A binder for this MoaD/ThiS family protein from Actinomycetota faces a mixed chemical problem. The site sets greasy side chains beside exposed backbone and charges of both signs, so a partner has to cover the nonpolar parts without leaving polar groups stranded. The binder here is a nanobody, numbered sequentially along its chain. All structures and binding outcomes below are computed, not measured.

Target: MPVVILRAPLKDLAGGNRELRLGGADVRAVIRSLESSWPKTIGWILDDQGRVRQHVNVFLNGERVREDAKVGADDTIHVLASITGGA

Starting nanobody: EVQLVESGGGLVQPGGSLRLSCVGSGRGFNDYVVGWYRQAPGQEPEFLARIVGTSRTYYADSVKGRFTISRDLAKSTVYLQMDYLKPEDTAVYYCNADKPWTEDEAWGQGTQVTVSS

Predicted structure:
């Protein structure tokens, strides 16, 4: 299963876990797995249309991707938000 | 800051139905993600349902098919329709609202639901 890396505040919504192994064949599916396990995360990463929210960045093995990027079992996903006005 | 008030709880027989309401006040309540939780005595709070925007709903497996969350933007209200109630649904029901990527979160005071014959 891919590894999802979270930081505050998402980490705190996911039980304080910085690293989670979650199933899914694409970024959207992995995020849905996160939401199923940690319902307080629902609405934080994906919007109501299932797209990555504006000002939320998802990185797949260091590359910025969208929700439909395919994910393999050894992949690493980082979820970050812009907290300064540059990004 | 938003404030939440729940209503609609009460005593109902097994197999009955109730509709809970969560009325939000304050600017921007319609932009908040809203959910329902319950807590039975001596247990941790349990997630039930959550709604994003007006169309995206999520349910815990324990209530899927029996509970329905919905939202009326004009009334600043989120509902939890509860059907086929069982004694194990007895709990205090809380609504919760949060605005993603902020510290803005609110809880209602809770409304008691008791399912007993």

The first step makes two CDR3 substitutions, Lys99→Met and Trp101→Val. Lys99 only grazes target Trp44, while Trp101 lies against the target's Pro9, Leu10, Trp44, Val56 and Ala81 and hydrogen-bonds to the Trp44 backbone. Predicted binding is greatly diminished, and no reliable complex emerges. Valine can neither fill the indole's space nor supply its NH, making it the likelier culprit.

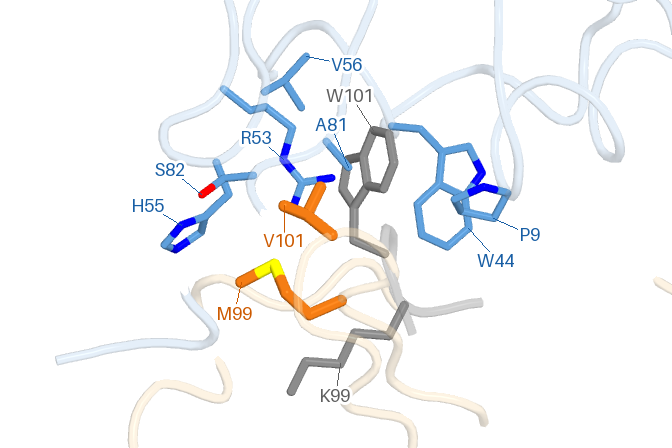
Trp101→Val and Lys99→Met near target Pro9, Trp44 and Val56, with old side chains gray, new ones orange and target residues blue. The close-ups each come from a single predicted structure, whose polar contacts are dashed; the text counts only contacts that most of the models share.

Next is Ser55→Leu in CDR2, where the serine brushes target Asp48. Grafting it onto the starting design leaves the modelled grip about the same. Leucine finds no lasting contact, so little seems gained or lost, and serine stays.

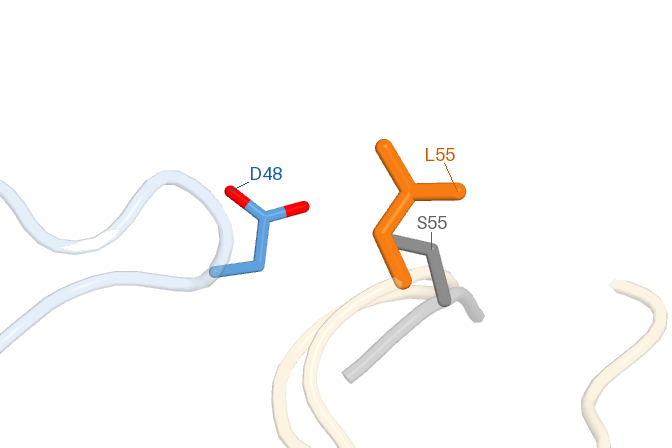
Ser55→Leu beside target Asp48.

Asp98→Ile and Pro100→Tyr change a CDR3 aspartate that hydrogen-bonds to target Trp44 and a proline resting on target Trp44 and Arg53. The predicted verdict is a badly impaired binder, with no dependable placement. The lost hydrogen bond or the bulky ring replacing proline could be responsible.

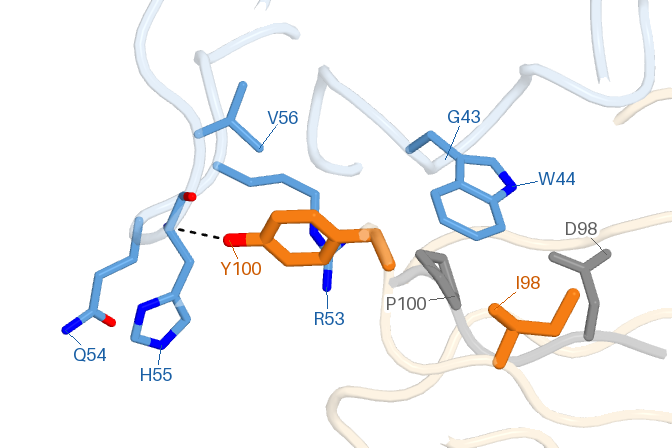
Pro100→Tyr and Asp98→Ile near target Trp44 and Arg53.

Arg56→Tyr is then paired with Asp98→Ile. In CDR2, Arg56 touches target Asp48 and bonds to its backbone, but also sits near the like charge of target Arg32; Asp98 bonds to target Trp44. Predicted binding is enhanced, and this becomes the best design so far. Tyr56 lies against target Arg32, Ile42 and Asp48 and hydrogen-bonds to Glu35, while Ile98 leans on Trp44. Binder Thr54 and Ser55 gain hydrogen bonds to Asp48, though binder Tyr58 loses its bond to Arg32 and Pro100 its contact with Arg53. Relief of charge repulsion is a plausible reason, but the two substitutions are not separated.

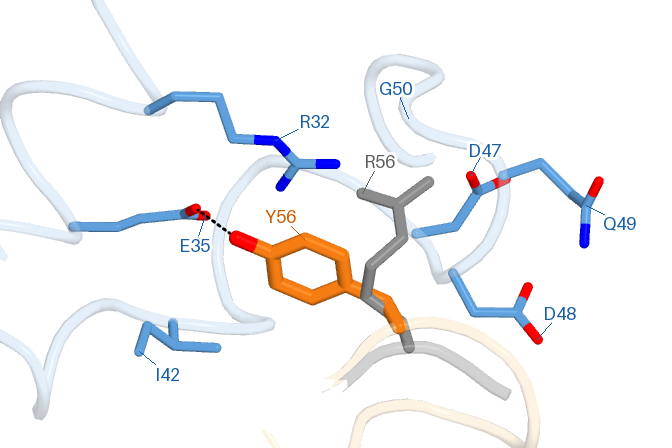
Arg56→Tyr among target Arg32, Glu35, Ile42 and Asp48.

Val52→Phe and Tyr58→His both fall in CDR2. Val52 nestles against target Ile42, Gly43, Asp47 and Asp48, while Tyr58 touches target Ser36, Pro39 and Ile42 and hydrogen-bonds to Ser36. Adding them sharply loosens the predicted grip. Phe52 keeps the same neighbours, but His58 loses Ser36. Despite a few new contacts elsewhere, binder Arg50 gives up its bonds to the target's Lys40 and Ile42 backbone, and binder Thr54 its bond to Asp48. The larger residue at 52 may push the loop out of register.

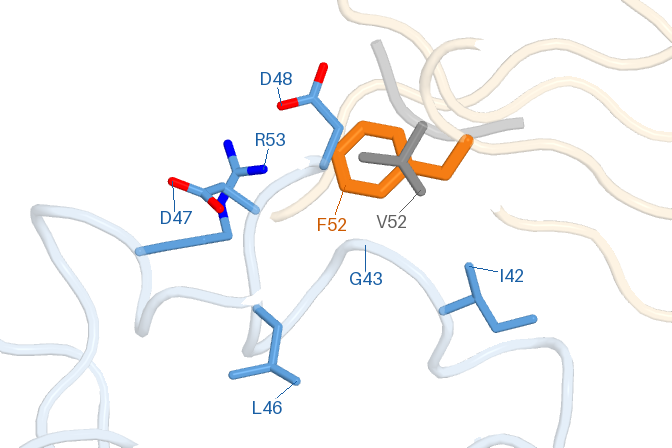
Val52→Phe near target Ile42, Gly43, Asp47 and Asp48.

The next step combines Val33→Tyr, at a CDR1 residue touching target Gly43, with Tyr58→Glu, at the ring that meets target Ser36, Pro39 and Ile42. The model's verdict is a much poorer binder that it cannot place with confidence. Tyrosine may crowd the glycine, and glutamate would bring a charge to a partly nonpolar patch near target Glu35.

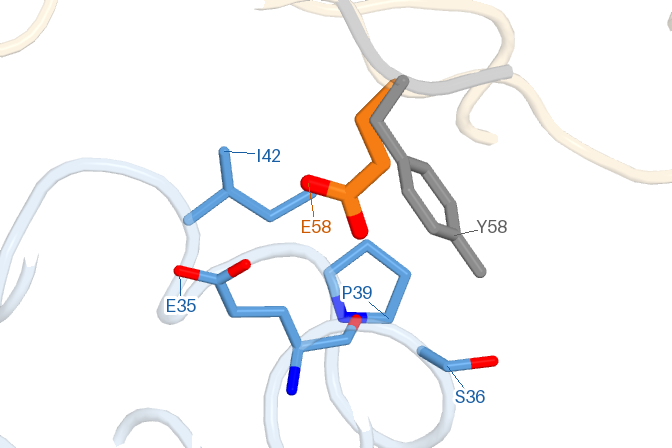
Tyr58→Glu laid onto the earlier design's pose, near target Glu35, Ser36, Pro39 and Ile42.

Val52→Phe is now tried with Trp101→Tyr, altering the valine beside target Ile42 and Gly43 and the tryptophan against target Pro9, Leu10 and Trp44. Predicted binding is diminished, and the nanobody docks differently. Phe52 meets target Phe59, Gly62 and His78, while Tyr101 touches target Leu80, Ala81 and Ser82 and bonds to the Ala8 backbone. These substitutions together apparently cannot hold the original arrangement.

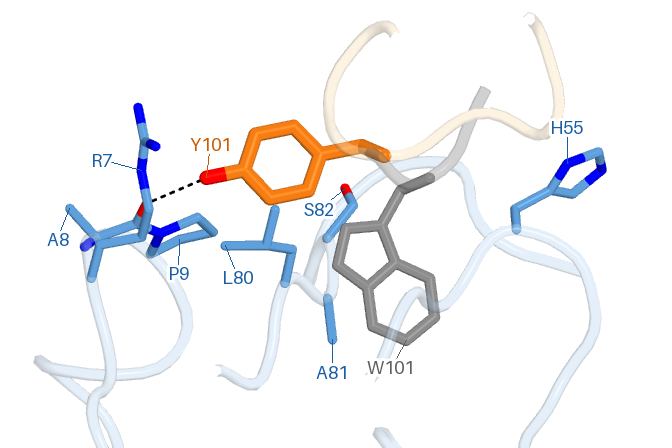
Trp101→Tyr with the old binder laid onto the new pose, near target Ala8, Leu80, Ala81 and Ser82.

Val52→Ile with Trp101→Tyr probes the same two contacts, at target Ile42 and Gly43 and around target Trp44. Grafting this pair on greatly weakens the modelled grip, leaving no trustworthy pose. Isoleucine adds just one carbon, so suspicion falls on tyrosine, which differs from tryptophan in both shape and donor position.

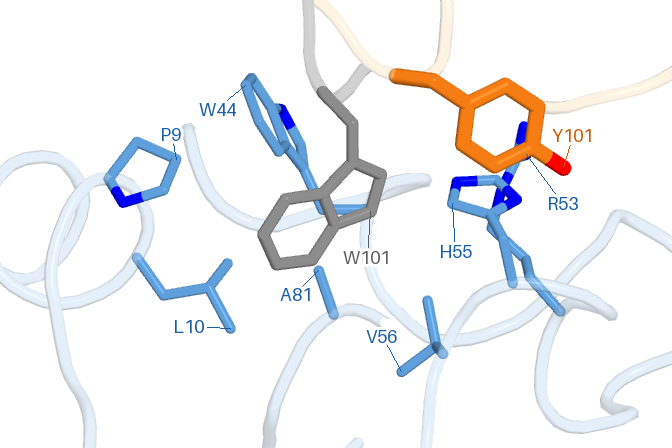
Trp101→Tyr laid onto the earlier design's pose, near target Pro9, Leu10, Trp44 and Val56.

Ser55→Leu returns on the Tyr56 and Ile98 background, where the serine hydrogen-bonds to target Asp48 and Gln49. The predicted verdict is an improved binder, which becomes the best design so far. Leu55 rests against Asp48 and bonds to it through its own backbone. The same substitution was neutral earlier, which suggests that the intervening changes brought this loop into a position where leucine can cover target surface.

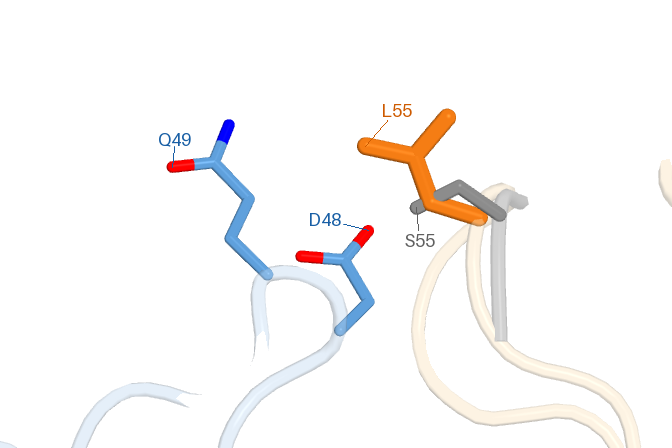
Ser55→Leu beside target Asp48 and Gln49.

Leu55→Asp and Pro100→Glu replace the residues lying on target Asp48 and Trp44, respectively. Computed binding drops steeply, and no convincing complex forms. Aspartate would face a like charge, while glutamate gives up proline's rigid nonpolar ring; either could matter.

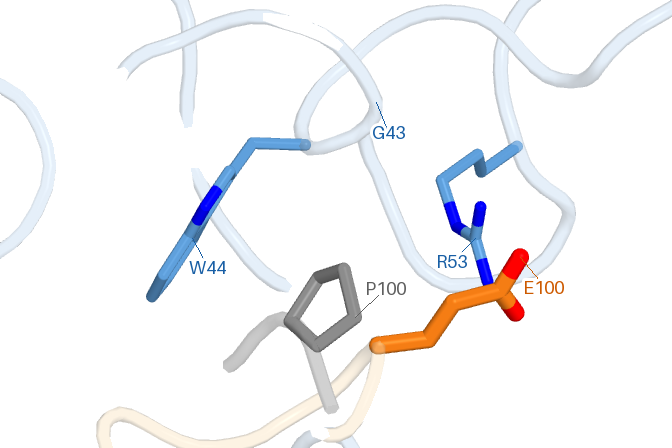
Pro100→Glu laid onto the earlier design's pose, near target Gly43, Trp44 and Arg53.

Leu55→Asp is next combined with Trp101→Tyr, changing the contact with target Asp48 and the one spanning target Pro9, Trp44 and Val56. Together they severely loosen the predicted grip. The pose shifts: Asp55 has no stable partner, and Tyr101 lies on target Leu80, Ala81 and Ser82, its backbone bonded to target Asn57. Every variant lacking Trp101 has lost the original pose, which points to an anchoring role.

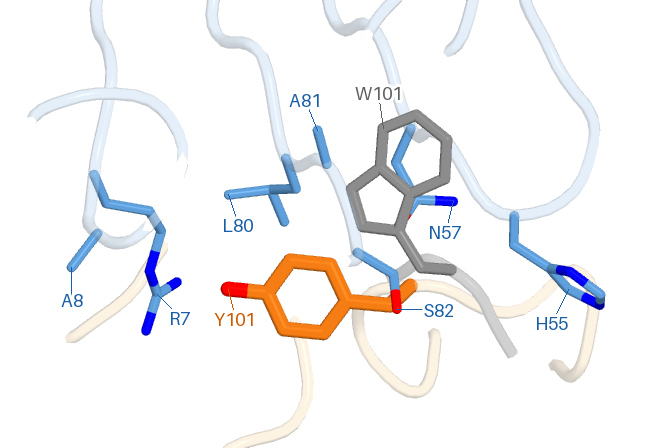
Trp101→Tyr with the old binder laid onto the new pose, near target Asn57, Leu80, Ala81 and Ser82.

Tyr56→Trp and Pro100→Phe enlarge the ring against target Arg32, Ile42 and Asp48 and the one against target Trp44. The computed verdict is a far weaker binder with no settled position. One or both sites may lack room, or CDR3 may need proline to keep its shape.

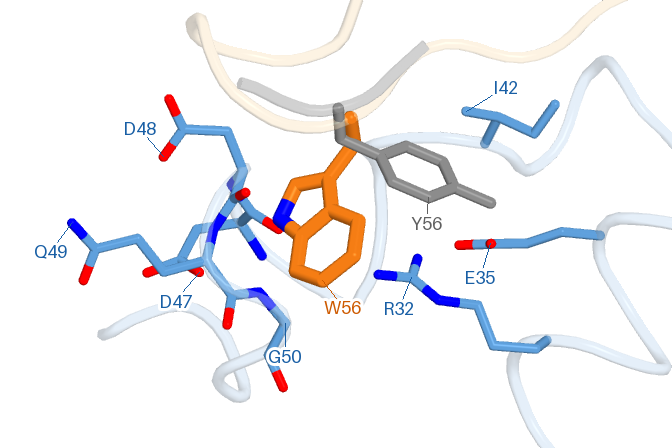
Tyr56→Trp laid onto the earlier design's pose, near target Arg32, Ile42 and Asp48.

Arg50→Phe comes with Val52→Lys. In CDR2, Arg50 lies along target Lys40 and Ile42 and bonds to their backbone, while Val52 sits by target Ile42, Gly43, Asp47 and Asp48. Predicted binding is much diminished, without a credible pose. Phenylalanine cannot donate those hydrogen bonds, and lysine may be too long for valine's niche, despite the nearby acids.

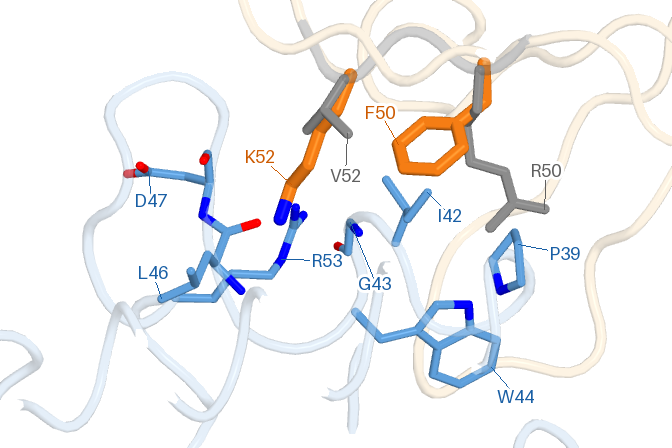
Arg50→Phe and Val52→Lys laid onto the earlier design's pose, near target Pro39, Ile42 and Asp47.

Gly28→Asn changes a CDR1 residue with no regular target contact, and Ile98→Asp restores the original residue where isoleucine leans on target Trp44. Grafting them on improves the predicted grip, and both are carried forward. Asp98 hydrogen-bonds to Trp44 again, while target Lys40 gains a hydrogen bond from binder Asn96 and a salt bridge with binder Glu105. Asn28 stays clear of the target. The polar network is the more visible explanation, though an indirect effect of Asn28 remains possible.

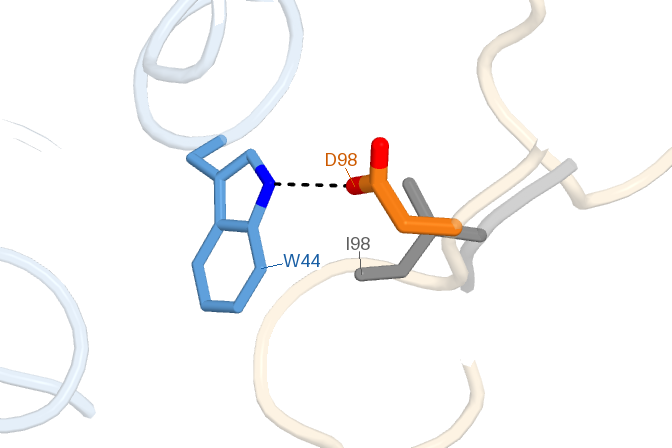
Ile98→Asp beside target Trp44.

Arg50→Glu and Asn96→Trp alter the arginine bonded to the backbone of target Pro39, Lys40 and Ile42, and the CDR3 asparagine bonded to Lys40. The predicted verdict is a heavily impaired binder that cannot be placed reliably. Glutamate would offer acceptors to carbonyls that need donors, and tryptophan may crowd the lysine.

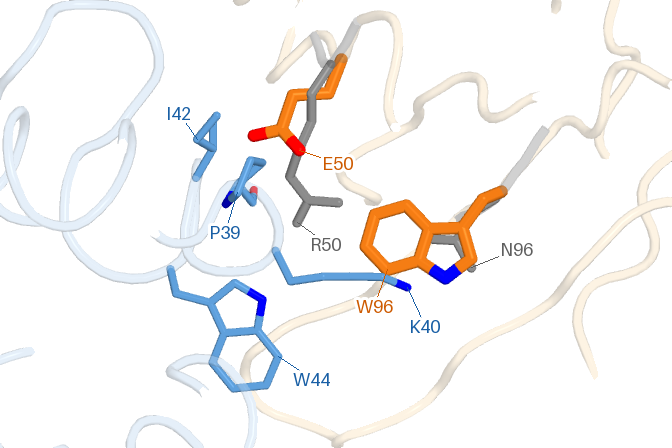
Arg50→Glu and Asn96→Trp laid onto the earlier design's pose, near target Pro39, Lys40 and Ile42.

Val33→Tyr is tried with Thr102→Val; Val33 touches target Gly43, and Thr102 in CDR3 just skims target Trp44. Modelled binding falls a long way, and the docking is uncertain. Both variants carrying Tyr33 fare this way, consistent with limited room over the glycine, though neither isolates it.

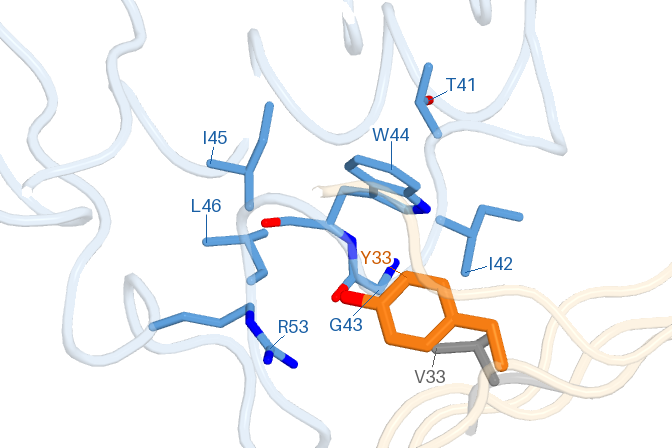
Val33→Tyr laid onto the earlier design's pose, near target Ile42, Gly43 and Trp44.

Pro100→Arg is made alone, at the residue resting on target Trp44 and Arg53. It drastically loosens the predicted grip, and no firm pose results. Repulsion from Arg53 may contribute, but variants with tyrosine, glutamate and phenylalanine here also suffered, so proline's compact, rigid shape is the more general explanation.

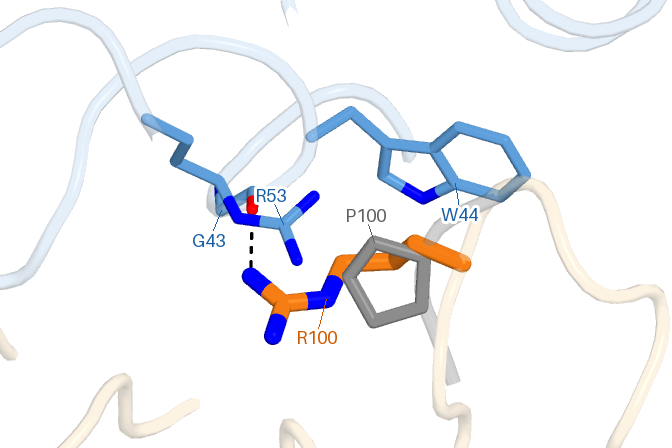
Pro100→Arg near target Gly43, Trp44 and Arg53.

Val52→Ser and Asn96→Ile change the valine against target Ile42, Gly43 and Asp48 and the asparagine bonded to target Lys40. The computed verdict is a much weaker binder, lacking a believable complex. Serine offers less nonpolar surface and isoleucine's side chain cannot hydrogen-bond, so each probably sacrifices something.

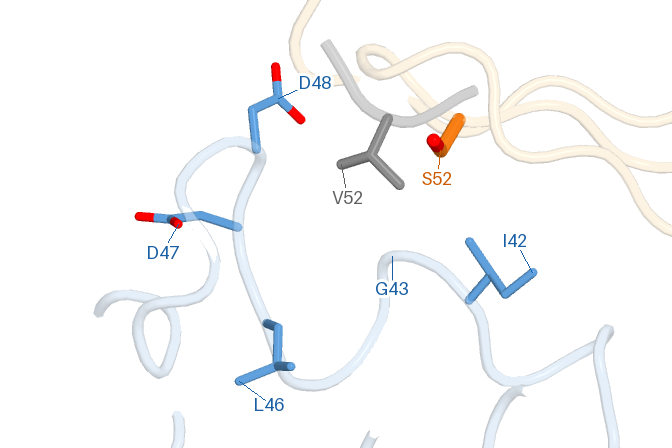
Val52→Ser near target Ile42, Gly43 and Asp48.

The best design overall carries Gly28→Asn, Ser55→Leu and Arg56→Tyr, with Asp98 back in place. It is predicted to bind far better than the starting nanobody, through a confidently modelled interface.

Final nanobody: EVQLVESGGGLVQPGGSLRLSCVGSGRNFNDYVVGWYRQAPGQEPEFLARIVGTLYTYYADSVKGRFTISRDLAKSTVYLQMDYLKPEDTAVYYCNADKPWTEDEAWGQGTQVTVSS

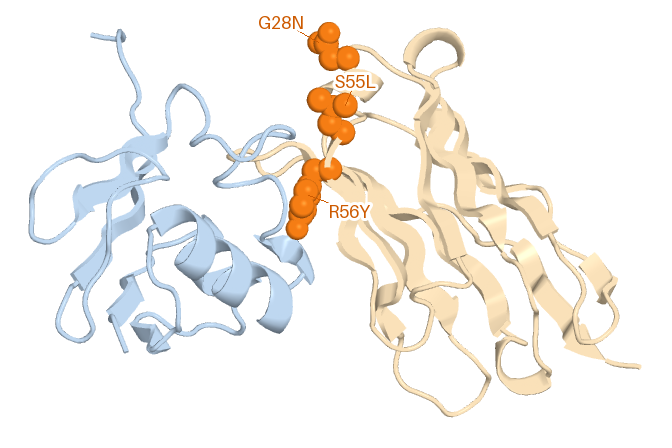
The final complex, with the target pale blue, the binder pale orange and side chains that differ from the start as orange spheres.

The predictions favor a binder that keeps Trp101 against the target's Pro9, Leu10, Trp44, Val56 and Ala81, with compact Pro100 beside it and Asp98 accepting a hydrogen bond from Trp44. The target's backbone from Pro39 to Ile42 suits a donor like binder Arg50, and its Ile42 and Gly43 suit the small nonpolar Val52 and Val33. Target Lys40 is served by the binder's polar Asn96 and acidic Glu105, with framework Tyr37 alongside and Phe47 on target Pro39. Along the target's Arg32, Ser36 and Asp48, the models prefer the binder's uncharged Leu55, Tyr56 and Tyr58.

They disfavor replacing binder Trp101, Pro100 or Arg50, adding bulk over target Gly43, and placing like charges beside target Arg32 or Asp48. Most of that evidence comes from paired substitutions, so it is firmest for Pro100 and Leu55, which were tested through single changes, and even leucine's predicted benefit depends on the rest of the design.